# Fitting a helical minibinder to a Mu Gp45-like domain

How does a small helical protein grip a surface made partly of strands and partly of loops? This site mixes greasy side chains with arginines and exposed backbone, so a binder must cover hydrocarbon without stranding polar groups. The target is a bacteriophage Mu Gp45 N-terminal domain-containing protein from Acetobacteraceae.

Target sequence: MHRIYRRLFGRGRTTLPTKDGGVVQTVQVRLSPQELMDDRPVILAYGLISSPPVGADVLVVCGSGDRSDSVVIAHDHQQYRYKGAQPGEAGLHNGVCGSTILLKANGDVYIKPASGKVVVEGGTITADDFITTSGVKLSDHTHGGVQKGGDKTTGPQG

Starting binder, 86 residues: SNNSLYMTIDEQLEILNKLQDVVIEYVEAGREPTEEESREAYLKIAREVLKEYGYPEEVAQNYKDKFVGLMPMMYKALLKQFKAQQ

Predicted structure:
């Protein structure tokens, strides 16, 4: 007797932006020209936040082989994914705006904020040094115009 | 390049479909795989698939918890399908 099993896994593509207002993120997924699934839960690694643009590729698991009982367990986006990573590189990338955190092959941690800002809320940054693009070092810089009294120093000078 | 830390959707799907075939064998034999058997089956399949694409060995290990964690659900779902055909 020949047994036939339905596949539990499939590929789809998102058709609407991620809904993020409930207890779990959901997406609308097109599995085929005839099959559109609404409100499919997205389950990713704990602590990762991701809302890809419409048209993301998804990997779907169907718990009973019935597509109405399906969950998205991975997504990627052909247009917005980070491209050009060298062997061994890893990072986080917002392909819409361009913000990137990249662990480079040479060992640098590269941070490129698309807006030009890196914001730390409610905390401190500790490092051996901070260096401006003009070469002024926090650890080894001078101020002009200093005298004993209540006045401010001039700005940092290298 | 195949030094990425992450599998593509296609590679994940290939591994999952092969893993489903293994779980079907367990269903038809009437026995659920142990956790050790599940990890061994996953790692064998993942290493074979990823080797053809040149991935580092640790990529298979990085996905182990994700895919092995799905195998009890796969067994339950395929057992239901198996019983429906009896």

All structures and binding outcomes here are computational predictions, and none has been measured. Each variant is compared with the parent sequence, the best design up to that point.

## L16M and Q85V

Binder L16, in helix 1, rests against target F9 and L59. Binder Q85, in helix 3, touches target R3 and hydrogen-bonds to the I4 backbone. Together, the edits are predicted to weaken binding sharply, and no reliable complex emerges. Methionine is more flexible than leucine and valine lacks a hydrogen-bonding side chain, so either could be responsible.

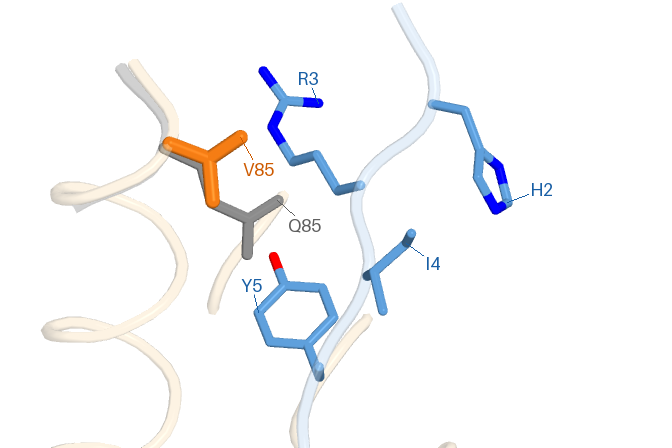
Q85V overlaid on the parent pose near target R3 and I4, with the old side chain gray, the new one orange and target residues blue. Only one of the repeated predictions is pictured each time, with dashes for its possible hydrogen bonds; the discussion ignores those that don't recur across predictions.

## L13H and L78D

Binder L13, in helix 1, covers target F9, G10 and L59, while L78, in helix 3, meets target Y5 and L8. The pair is expected to reduce affinity greatly, leaving the binder's placement uncertain. Both edits put polar groups against hydrophobic surfaces, a plausible cost that cannot be divided between them.

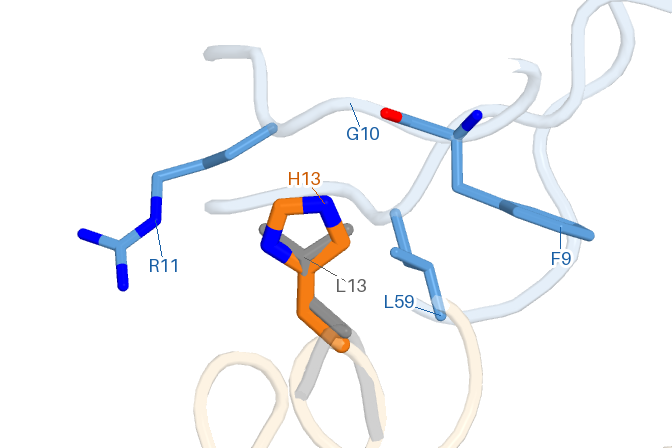
L13H overlaid on the parent pose beside target F9, G10 and L59.

## I9G

Binder I9 reaches from helix 1 to target D57, L59, A74 and H75. This variant is predicted to bind worse. Glycine only grazes target R11, and binder L13 loses target L59. Removing the side chain probably leaves a gap over the strands and may loosen the helix.

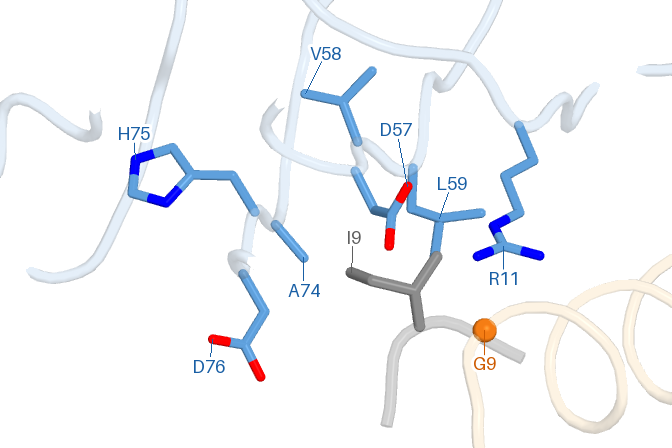
I9G with target D57, L59, A74 and H75.

## L16K

Here the binder leucine against target F9 and L59 changes alone. Lysine is predicted to weaken binding severely, and the model finds no convincing arrangement. Burying a charge on this greasy patch would mean stripping away its water without supplying a partner.

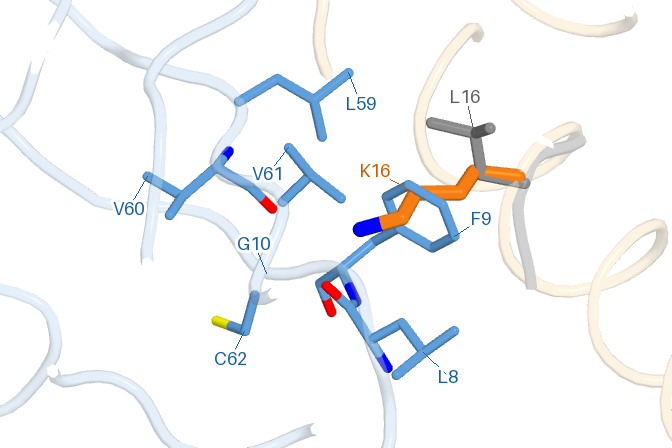
L16K overlaid on the parent pose near target F9, L59 and V61.

## S38A and Q85N

Binder S38, in helix 2, has no consistent target contact, while Q85 meets target R3 and the I4 backbone. Predicted affinity is essentially unchanged, and the parent sequence stays. A38 remains uninvolved, and the shorter N85 keeps the hydrogen bond but loses R3, suggesting that this packing is dispensable.

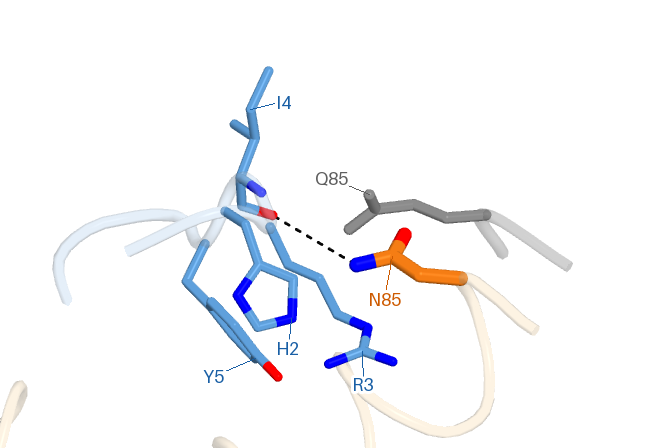
Q85N beside target R3 and I4.

## L13F

Binder L13 lies across target F9, G10 and L59. Phenylalanine is predicted to strengthen binding, and this variant becomes the parent sequence. The ring keeps those neighbors and adds target R11. Because glycine has no side chain, G10 probably leaves room for a broad, flat group.

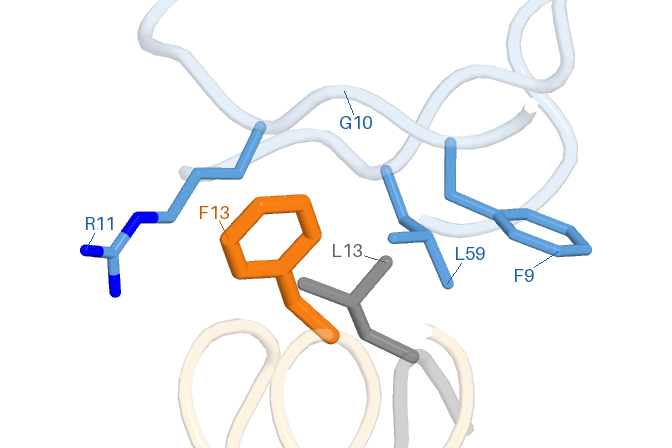
L13F among target F9, G10, R11 and L59.

## Q12H

Binder Q12, in helix 1, only brushes target L59 and A74. Histidine is expected to reduce affinity dramatically. It makes no lasting contact, binder L16 loses target L59, and binder M73 loses target F9 and V61. The ring may disturb how the helices sit, though Q12's own light contacts do not explain so large an effect.

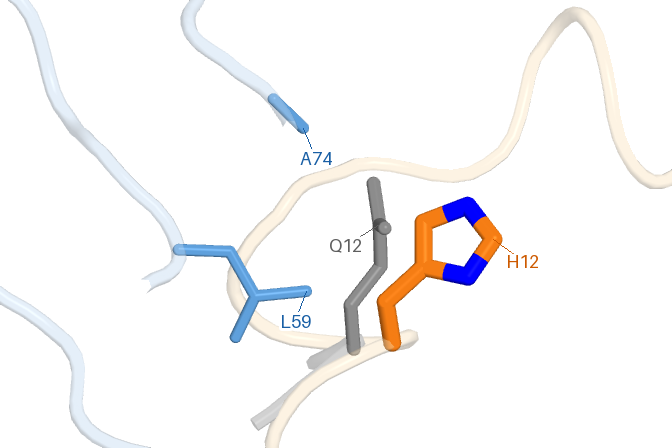
Q12H near target L59 and A74.

## L5I and L16I

Binder L5, in the N-terminal loop, touches target A85, Q86 and P87, and L16 meets target F9 and L59. The variant is predicted to bind worse. I5 retains only P87 and I16 only F9. Binder I9 and M73 also lose packing, and binder D10 approaches the like-charged target D57. Isoleucine branches closer to the backbone, which may spoil the fit at either position.

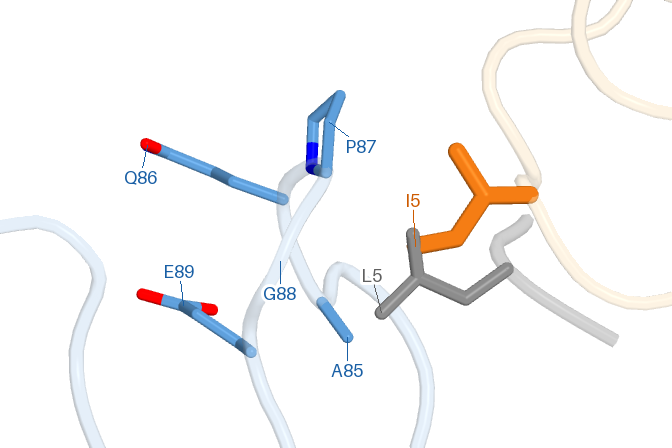
L5I beside target A85, Q86 and P87.

## Q85D

Binder Q85 contacts target R3 and the I4 backbone. With aspartate, binding is predicted to stay about the same, so the edit is not kept. D85 gives up I4 but forms a salt bridge and a backbone hydrogen bond with R3. The exchange may simply be even, since water competes for exposed charges.

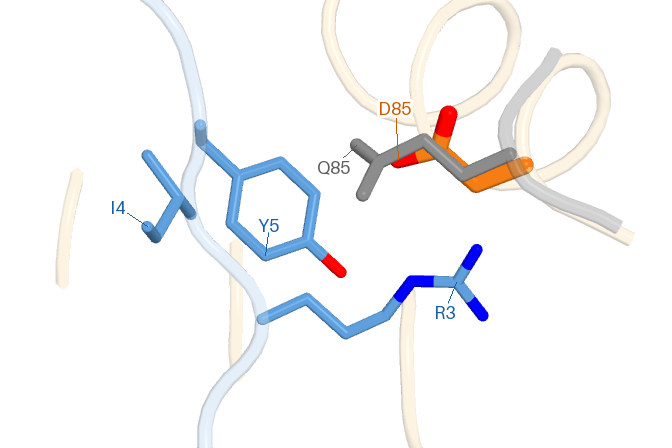
Q85D with target R3, I4 and Y5.

## L16F

This edit places an aromatic ring where binder L16 meets target F9 and L59. It is predicted to weaken binding drastically, with no dependable docking geometry. Alongside the earlier substitutions here, this suggests that the space demands leucine's shape as well as its hydrophobicity.

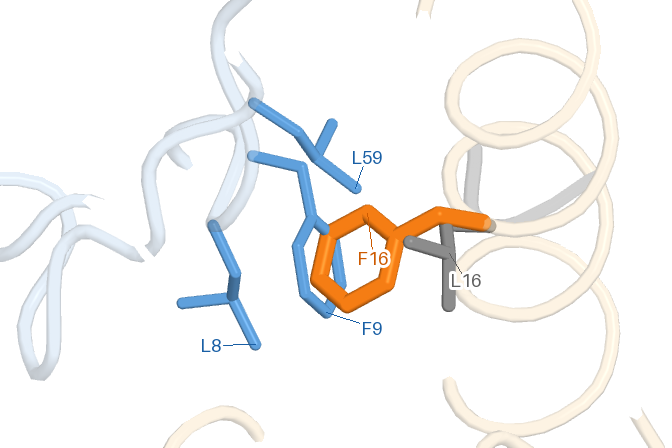
L16F overlaid on the parent pose beside target L8, F9 and L59.

## L5V and E58L

Binder L5 lies along target A85, Q86 and P87, while E58, in helix 3, has no regular partner on the target. The combination is expected to enhance affinity, and both edits join the parent sequence. V5 keeps Q86 and P87, and binder L58 and Y55 now reach P87 too, although binder M73 loses target V61 and binder Q85 loses target R3. A nonpolar cradle around the proline could explain the gain, but neither edit is tested alone.

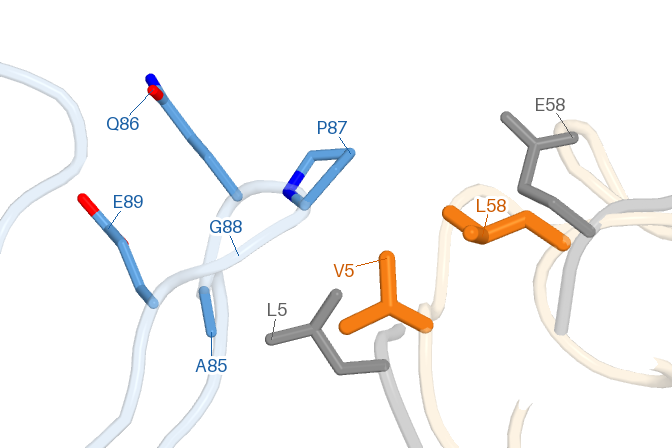
L5V and E58L near target A85, Q86 and P87.

## Y6F and F13I

Binder Y6, in the N-terminal loop, hydrogen-bonds to the target E89 backbone, and F13 spans target F9, G10, R11 and L59. These edits are predicted to weaken binding. F6, lacking the hydroxyl, touches target A85 instead. I13 loses target F9, and binder I9 loses target V58. Poorer coverage of the strands is a plausible cause, though the lost hydrogen bond could contribute.

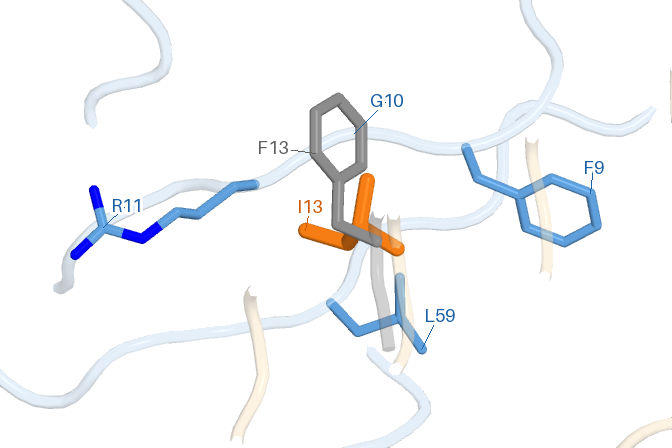
F13I with target F9, G10, R11 and L59.

## M74W

Binder M74, in helix 3, nestles against target L8 and F9. Tryptophan is expected to reduce affinity. It keeps both contacts and hydrogen-bonds to the target C62 backbone, but helix 1 rearranges its contacts: binder L16 trades target L59 for V61, I9 loses target V58, and N17 loses its hydrogen bond to target R7. The bulky ring seems to disrupt more than it adds.

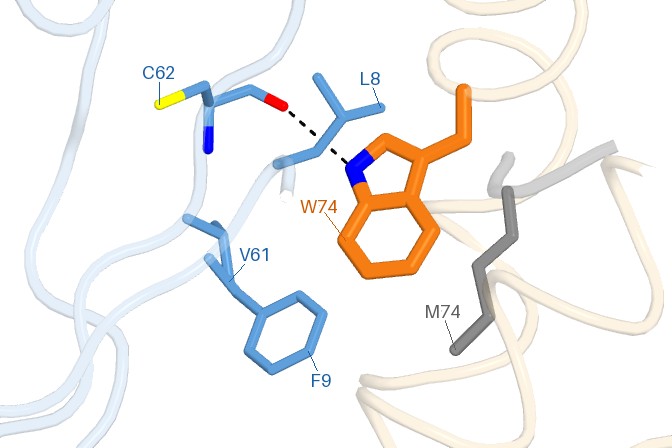
M74W among target L8, F9, V61 and C62.

## L16A and M74Q

Both binder residues touch target F9, with L16 also meeting target L59 and M74 target L8. The variant is predicted to bind far worse, and its position on the target is unresolved. Shrinking one side chain and making the other polar probably uncovers F9, though their separate effects are unknown.

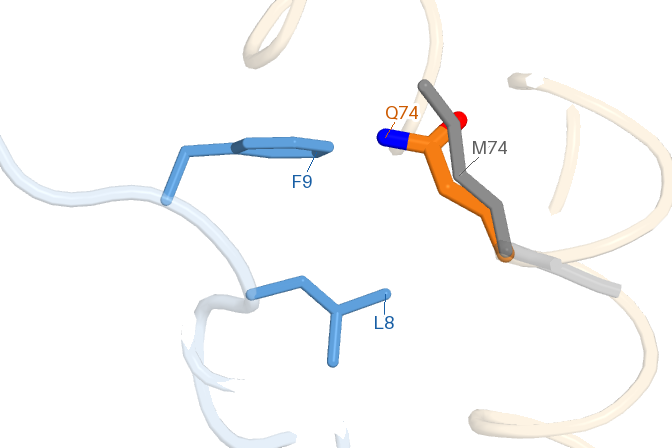
M74Q overlaid on the parent pose near target L8 and F9.

## Q20E and K66G

Binder Q20, in helix 1, lies against target R7 and L8 and hydrogen-bonds to the backbone of R6 and L8. Binder K66, in helix 3, just skims target A74. Expected affinity falls steeply, and no trustworthy complex forms in the model. Glutamate lacks glutamine's hydrogen-bond donor, and glycine can destabilize a helix, so either edit might be to blame.

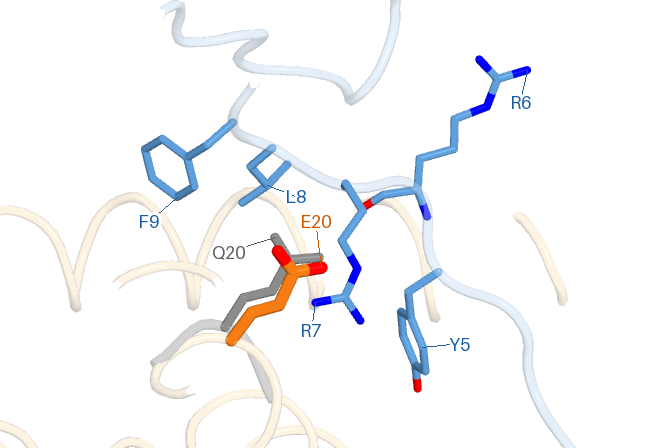
Q20E overlaid on the parent pose along target R6, R7 and L8.

## Y6N and A84E

Binder Y6 hydrogen-bonds to the target E89 backbone, while A84, in helix 3, makes no sustained target contact. This variant is predicted to bind better and becomes the parent sequence. N6 has no stable target partner, but E84 forms a salt bridge with target R6. Binder I9 gains target D76, and binder Q85 regains target R3. The charge pair may help, although the edits cannot be credited separately.

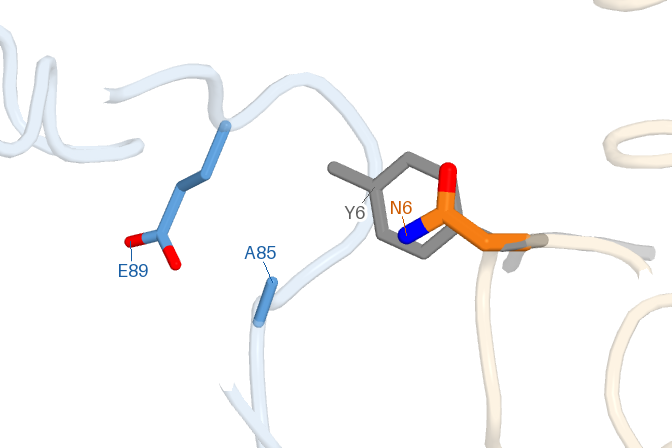
Y6N near target A85 and E89.

## The resulting design

The best design carries L5V, Y6N, L13F, E58L and A84E. It has a confidently modelled interface and is predicted to bind far better than the start.

Final sequence: SNNSVNMTIDEQFEILNKLQDVVIEYVEAGREPTEEESREAYLKIAREVLKEYGYPELVAQNYKDKFVGLMPMMYKALLKQFKEQQ

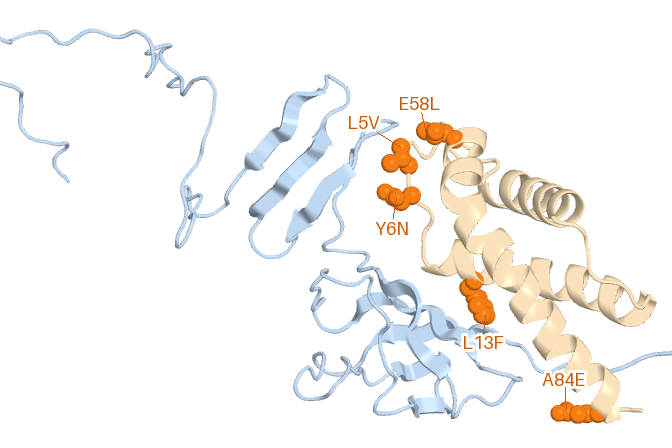
The whole final complex, with the target pale blue, the binder pale orange and side chains that differ from the start as orange spheres.

## What this target wants

The predictions favor a closely fitted hydrophobic center over target L8, F9 and L59. On the binder, that means isoleucine at 9, phenylalanine at 13, leucine at 16 and methionine at 74, with M73 and L78 extending the nonpolar face. Every variant that replaces L16 is predicted to bind worse.

Around this center, the favored design uses binder Q20 and Q81 to hydrogen-bond to the target backbone, and binder D10, D21 and E84 to pair with target R11, R7 and R6. Binder V5, Y55 and L58 gather around target P87, while binder position 85 tolerates asparagine or aspartate without a predicted gain.

The predictions argue against charge or extra bulk at binder position 16, glycine at 9, tryptophan at 74 and histidine at 12. A new hydrogen bond or salt bridge appears worth having only if the central packing survives.